# Mutations in a minibinder against an MTTase N-terminal domain

A helix-borne phenylalanine, with a glutamate and a β-strand nearby, marked the binding site on the target, the MTTase N-terminal domain of tRNA-2-methylthio-N(6)-dimethylallyladenosine synthase from Christiangramia forsetii. All structures and binding effects described here were predicted by computation, and none is an experimental finding.

Target sequence: RKLFIESYGCAMNFSDSEIVASILSKEGFNTTQNLEEADLVLVNTCSIREKAEQTVRKRLEKYNAVKRINPGMKVGVLGCMAERLKDKFLEEEKIVDLVVGPDAYKDLPNLINEVEE

Starting binder, 91 residues: QPLSMSLEEAARFFAHLVRLYRQGSAINIVIPEDQIEYFAEMYRTGELDKVIELLKKLGYDVTKEELADIMRKYAENGGISKEKVDYLLNQ

The starting binder surrounded target Phe14 with Phe13, Leu17 and Leu20 from its first helix and Ile27 and Ile29 from the following loop. That loop also paired, backbone to backbone, with the target strand at Ile5 and Ser7. Each mutant was made from the best binder so far, called the parent.

(1) Binder arginine 19 was changed to asparagine and valine 30 to phenylalanine. Arg19 had formed a salt bridge with target Glu18, while Val30 had packed against Glu6 and Tyr8 and bonded to the target backbone. Carrying these mutations, the binder was predicted to be severely impaired relative to the parent. No reliable complex was obtained. The bulky ring may have disturbed strand pairing, but neither mutation was tested alone.

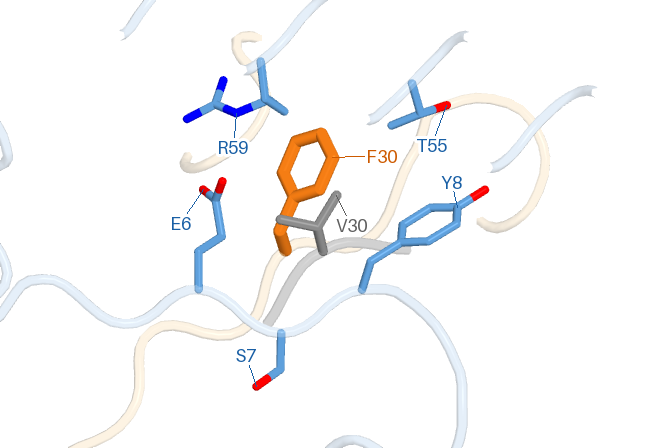
Binder valine 30 (old side chain, gray) to phenylalanine (new, orange), with target Glu6, Ser7 and Tyr8 (blue). Throughout, dashed lines are the polar contacts of just the one model drawn; the discussion ignores those that don't recur across predictions.

(2) Binder asparagine 28 was changed to valine and glutamate 37 to isoleucine. Asn28 had lain against target Phe4 and Glu6, and Glu37, in the second helix, had paired with target Lys51. The mutations seemed to leave predicted affinity intact, and the parent was kept. Val28 preserved the backbone bonds and also reached target Gln33, whereas Ile37 had no lasting contact, suggesting that its salt bridge was dispensable or compensated.

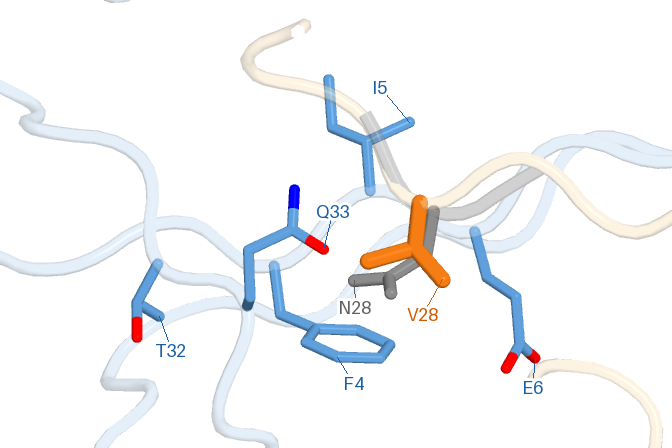
Binder asparagine 28 to valine, with target Phe4, Glu6 and Gln33.

(3) Binder phenylalanine 13 was changed to tyrosine and glutamine 35 to leucine. Phe13 had rested on target Cys10 and Phe14, and Gln35 had hydrogen-bonded to the backbone of target Gly9. The computed verdict was an equivalent binder, which was not retained. Tyr13 kept the ring's contacts and added Gly9, while Leu35 only grazed that glycine and binder Val30 lost its bond to it. Small gains and losses may have cancelled.

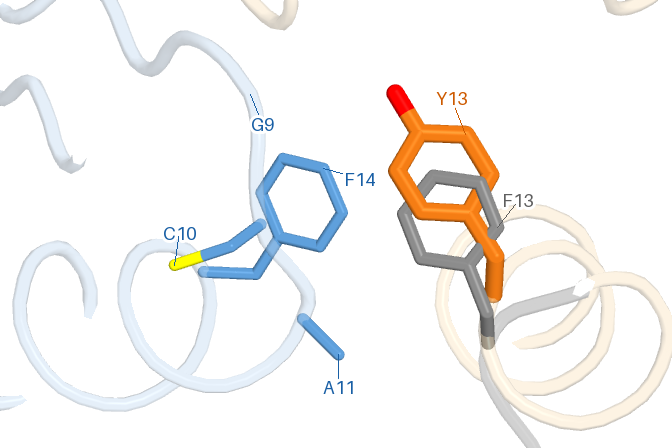
Binder phenylalanine 13 to tyrosine, with target Gly9, Cys10 and Phe14.

(4) In the binder loop, asparagine 28 was changed to arginine and proline 32 to glutamate. The former had touched target Phe4 and Glu6, the latter Ala52. Affinity was estimated to be higher than the parent's, and this mutant replaced it. Arg28 kept the strand pairing and formed a salt bridge with target Glu6. Glu32 bridged to target Arg49, hydrogen-bonded to Thr55 and lay against Tyr8. Matching charges at either or both positions probably outweighed the loss of backbone bonds from binder Ser25 to target Gln33 and from Val30 to target Gly9.

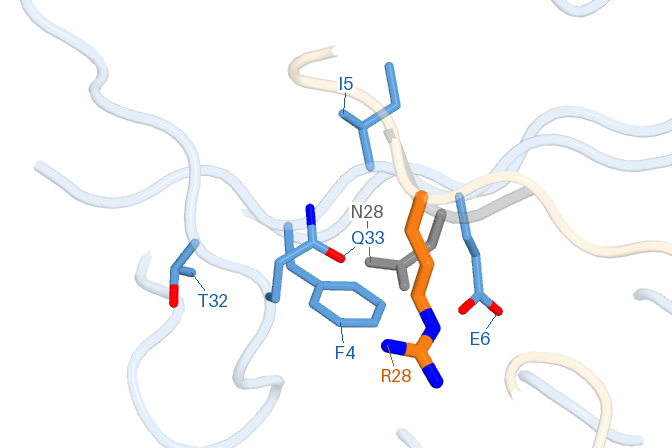
Binder asparagine 28 to arginine, with target Phe4, Ile5 and Glu6.

(5) Binder proline 2 was changed to tyrosine and isoleucine 27 to glutamine. Pro2 had no persistent partner, whereas Ile27 had nestled among target Ile5, Phe14, Ser17 and Glu18. With both mutations, the binder was unchanged in modelled binding, and the parent stayed. Tyr2 remained unengaged. Gln27 hydrogen-bonded to target Ser7, Glu18 and the Phe14 backbone, perhaps making up for lost hydrophobic packing and the loss of binder Arg19's salt bridge.

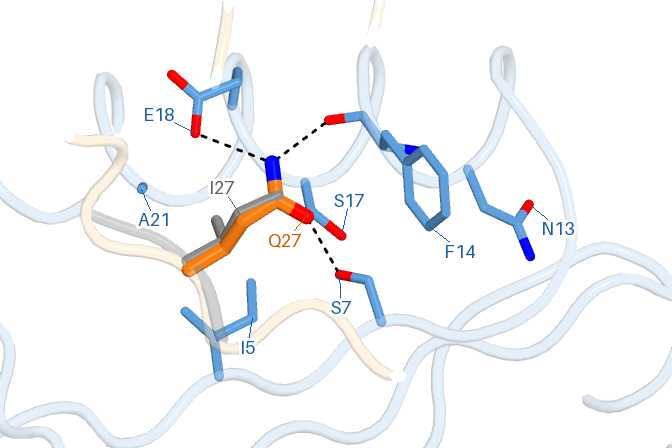
Binder isoleucine 27 to glutamine, with target Ser7, Phe14, Ser17 and Glu18.

(6) In the first binder helix, arginine 19 was changed to glutamine and glutamine 23 to asparagine. Arg19 had paired with target Glu18, which Gln23 had only brushed. Predicted affinity appeared undisturbed, and neither mutation was kept. Both new side chains were disengaged, but binder Ser25 gained a hydrogen bond to Glu18, possibly standing in for the salt bridge.

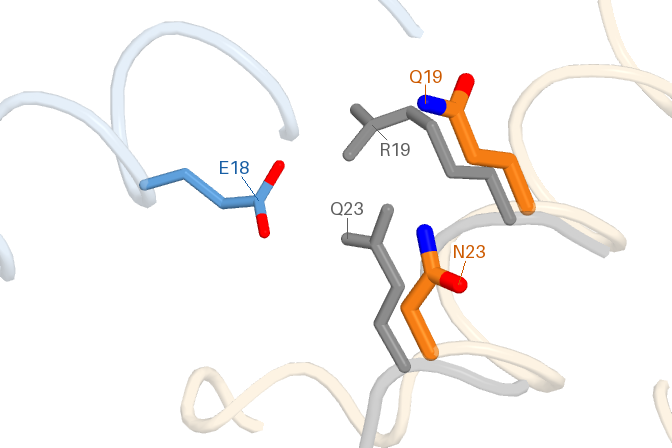
Binder arginine 19 to glutamine and glutamine 23 to asparagine, with target Glu18.

(7) Binder phenylalanine 13 and glutamate 32 were both changed to glycine. Phe13 had covered target Cys10 and Phe14, and Glu32 had engaged Tyr8, Arg49 and Thr55. The prediction was a greatly impaired binder, and the parent stood. The mutant could not be placed on the target with confidence. Removing both side chains presumably cost packing and charge pairing, and glycine may also have loosened the helix.

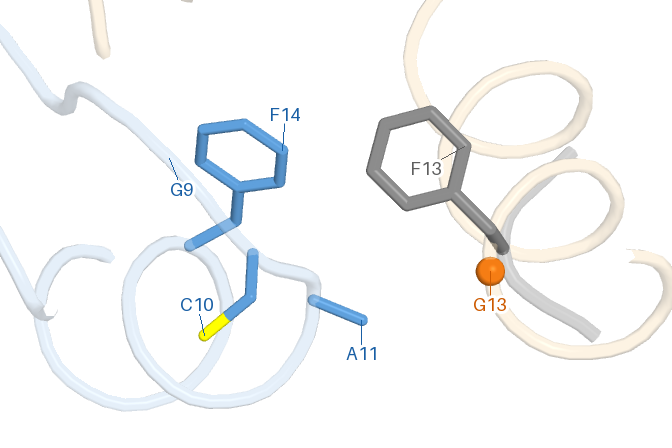
Binder phenylalanine 13 to glycine, with target Cys10, Ala11 and Phe14.

(8) Binder serine 4 was changed to asparagine and leucine 20 to serine. Ser4 had no regular target contact, while Leu20 had leaned on target Phe14 and Glu18. Estimated affinity exceeded the parent's, and both mutations were carried forward. Asn4 stayed free, but Ser20 hydrogen-bonded to Glu18, as did binder His16 and Ser25. The carboxylate plausibly preferred polar donors to a neighbouring leucine, although the two mutations were not separated.

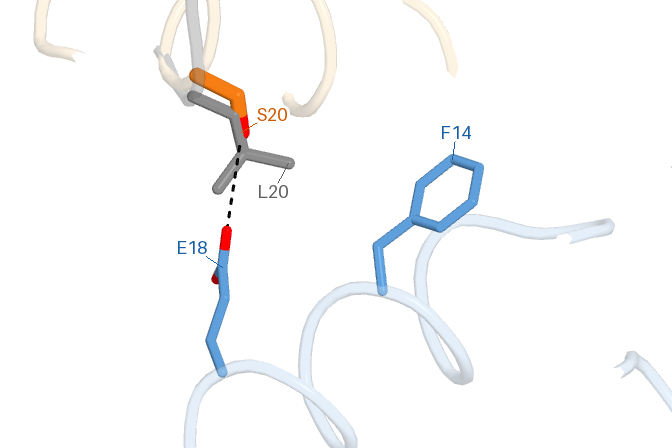
Binder leucine 20 to serine, with target Phe14 and Glu18.

(9) Binder serine 25 was changed to histidine and aspartate 34 to glutamate. Ser25 had hydrogen-bonded to target Glu18, and Asp34 had paired with target Arg49. Carrying this pair, the binder was predicted to bind less well than the parent and was set aside. Glu34 maintained the salt bridge, whereas His25 merely rested against Glu18. The missing hydrogen bond was a likely cause, though the longer acid may have contributed.

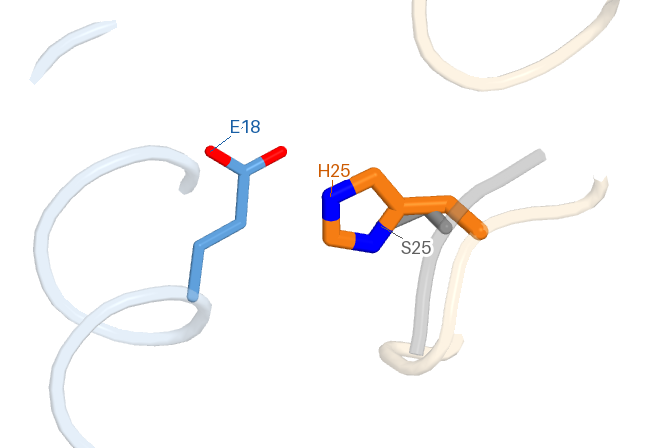
Binder serine 25 to histidine, with target Glu18.

(10) Binder phenylalanine 13 was changed to alanine and arginine 28 to lysine. Phe13 had contacted target Cys10 and Phe14, and Arg28 had bridged to target Glu6 while lying near the like-charged Arg59. The mutations seemed to diminish computed affinity and were dropped. Ala13 reached only target Ala11, Lys28 kept the strand pairing without the salt bridge, and binder His16 lost its bond to Glu18. Any of these losses could have mattered.

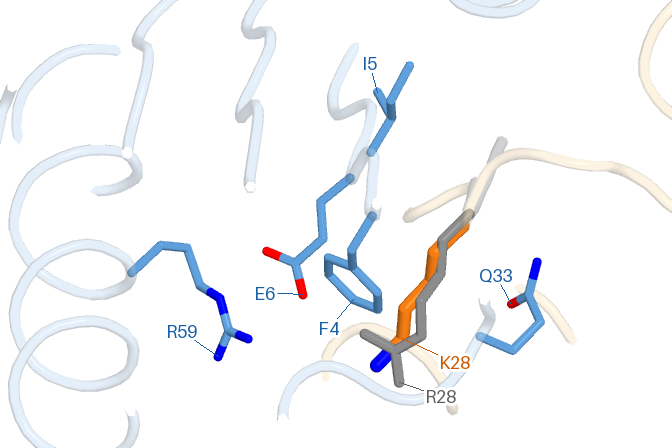
Binder arginine 28 to lysine, with target Phe4, Glu6 and Arg59.

(11) Binder isoleucine 29 was changed to glycine and valine 30 to glutamate. Ile29 had packed against target Phe14, and Val30 against Tyr8 while pairing with Ser7. The modelled verdict was a far poorer binder, and the parent remained. No dependable arrangement emerged. A flexible glycine and an acid close to target Glu6 might each have destabilized the paired segment.

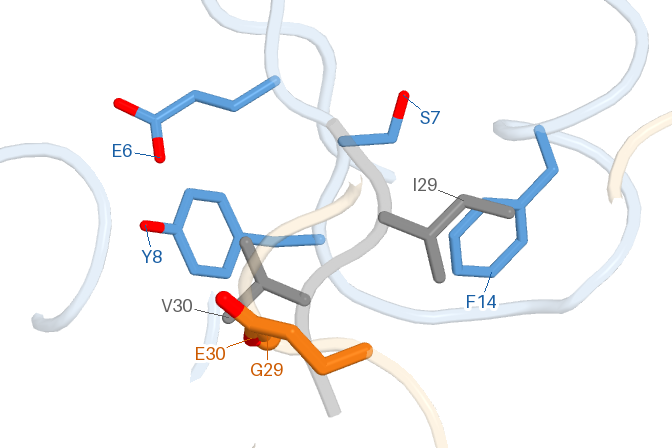
Binder valine 30 to glutamate and isoleucine 29 to glycine, with target Glu6, Ser7, Tyr8 and Phe14.

(12) Binder isoleucine 29 was changed to valine and glutamine 35 to aspartate. Ile29 had touched target Phe14, and Gln35 had bonded to the Gly9 backbone and lain against Arg49. Affinity was estimated to be lower than that of the parent, which was kept. Val29 still met Phe14. Asp35 gave up Gly9 and paired with Arg49, apparently at the expense of binder Asp34, so the added charge may have brought no net benefit. Binder Ser25 also lost its bond to target Glu18.

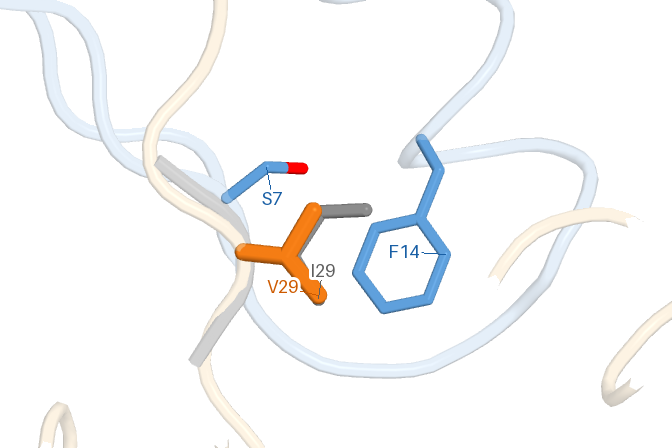
Binder isoleucine 29 to valine, with target Ser7 and Phe14.

(13) Binder serine 25 was changed to lysine and isoleucine 29 to valine. Their target partners had been Glu18 and Phe14, respectively. With these mutations, the binder was impaired in predicted binding and was not adopted. Lys25 contacted target Gln33 and formed no salt bridge with Glu18, while Val29 stayed on Phe14. This mutant and the previous one shared both the smaller side chain and the lost Glu18 bond, so either might explain the declines.

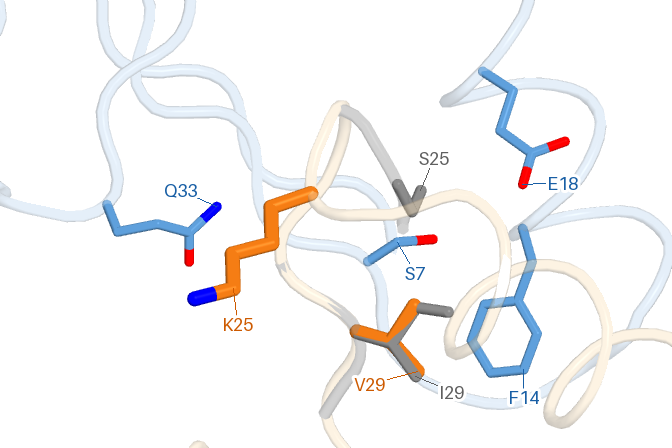
Binder serine 25 to lysine and isoleucine 29 to valine, with target Phe14, Glu18 and Gln33.

(14) Binder serine 25 was changed to alanine and glutamate 32 to lysine. Ser25 had bonded to target Glu18, and Glu32 in this parent had bridged to target Arg49 and Lys51. The mutations appeared to reduce modelled affinity sharply and were discarded. Lys32 retained contact with target Tyr8 and Thr55 but lost the salt bridges, and Ala25 only skimmed Gln33. A positive charge facing a basic patch probably compounded the loss of the serine hydroxyl.

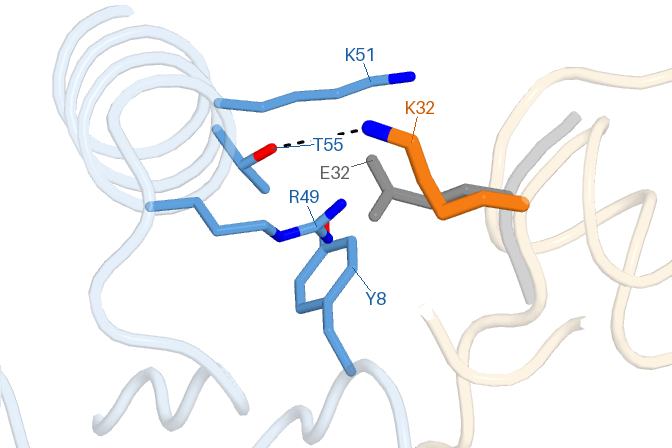
Binder glutamate 32 to lysine, with target Tyr8, Arg49, Lys51 and Thr55.

(15) Binder glutamine 1 was changed to tryptophan and glutamine 35 to serine. Both glutamines had touched target Arg49, and Gln35 had also bonded to Gly9. The computed verdict was an impaired binder, leaving the parent in place. Trp1 settled on target Cys10, while Ser35 made no sustained contact. Lost reach at position 35 may have mattered, but leucine had also forfeited the Gly9 bond in mutant 3 without a net penalty.

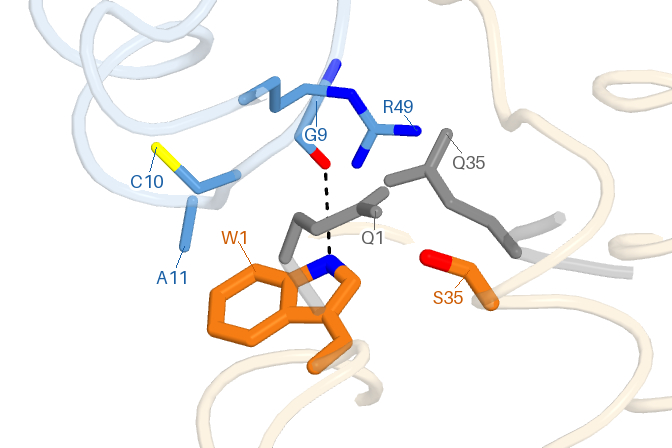
Binder glutamine 1 to tryptophan and glutamine 35 to serine, with target Gly9, Cys10 and Arg49.

(16) Binder alanine 26 was changed to proline and isoleucine 52 to valine. Ala26 had rested on target Thr31, and Ile52, in the third helix, had no stable target contact. Affinity was estimated to be higher than the parent's, and both mutations were retained. Pro26 reached target Ala21 as well as Thr31, and binder Ser25 regained its backbone bond to Gln33. Proline may have added packing and stiffened the loop, though an indirect effect of the still unengaged Val52 was not excluded.

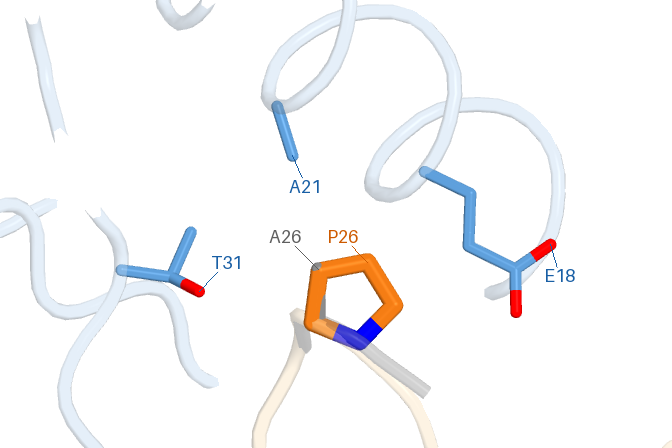
Binder alanine 26 to proline, with target Glu18, Ala21 and Thr31.

Mutant 16 was the best design overall, with a confidently modelled interface and predicted binding far better than at the start. It combined asparagine 28 to arginine, proline 32 to glutamate, serine 4 to asparagine, leucine 20 to serine, alanine 26 to proline and isoleucine 52 to valine.

Final sequence: QPLNMSLEEAARFFAHLVRSYRQGSPIRIVIEEDQIEYFAEMYRTGELDKVVELLKKLGYDVTKEELADIMRKYAENGGISKEKVDYLLNQ

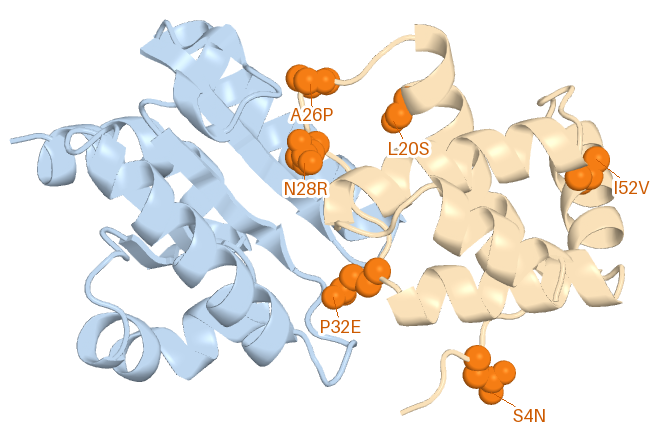
The whole final complex, with the target pale blue, the binder pale orange and side chains differing from the start as orange spheres.

The predictions favored a binder that enclosed target Phe14 with an aromatic residue at position 13 and hydrophobic Leu17, Ile27 and Ile29, although glutamine was tolerated at 27. They favored backbone pairing of binder residues 28 and 30 with the target strand, preceded by proline at 26. Target Glu18 was best served by polar neighbours, binder His16, Ser20 and Ser25, and target Arg49 by acids at binder positions 32 and 34, with Gln35 reaching target Gly9. Neither the Ser20 hydrogen bond nor the Arg28 salt bridge persisted in the final model, so those particular contacts were less certain requirements.

The predictions disfavored mutants with smaller side chains at binder positions 13, 29 or 35, phenylalanine or glutamate at 30, a replacement for Ser25, or glycine or lysine at 32. Because mutations always came in pairs, each of these preferences remained an inference.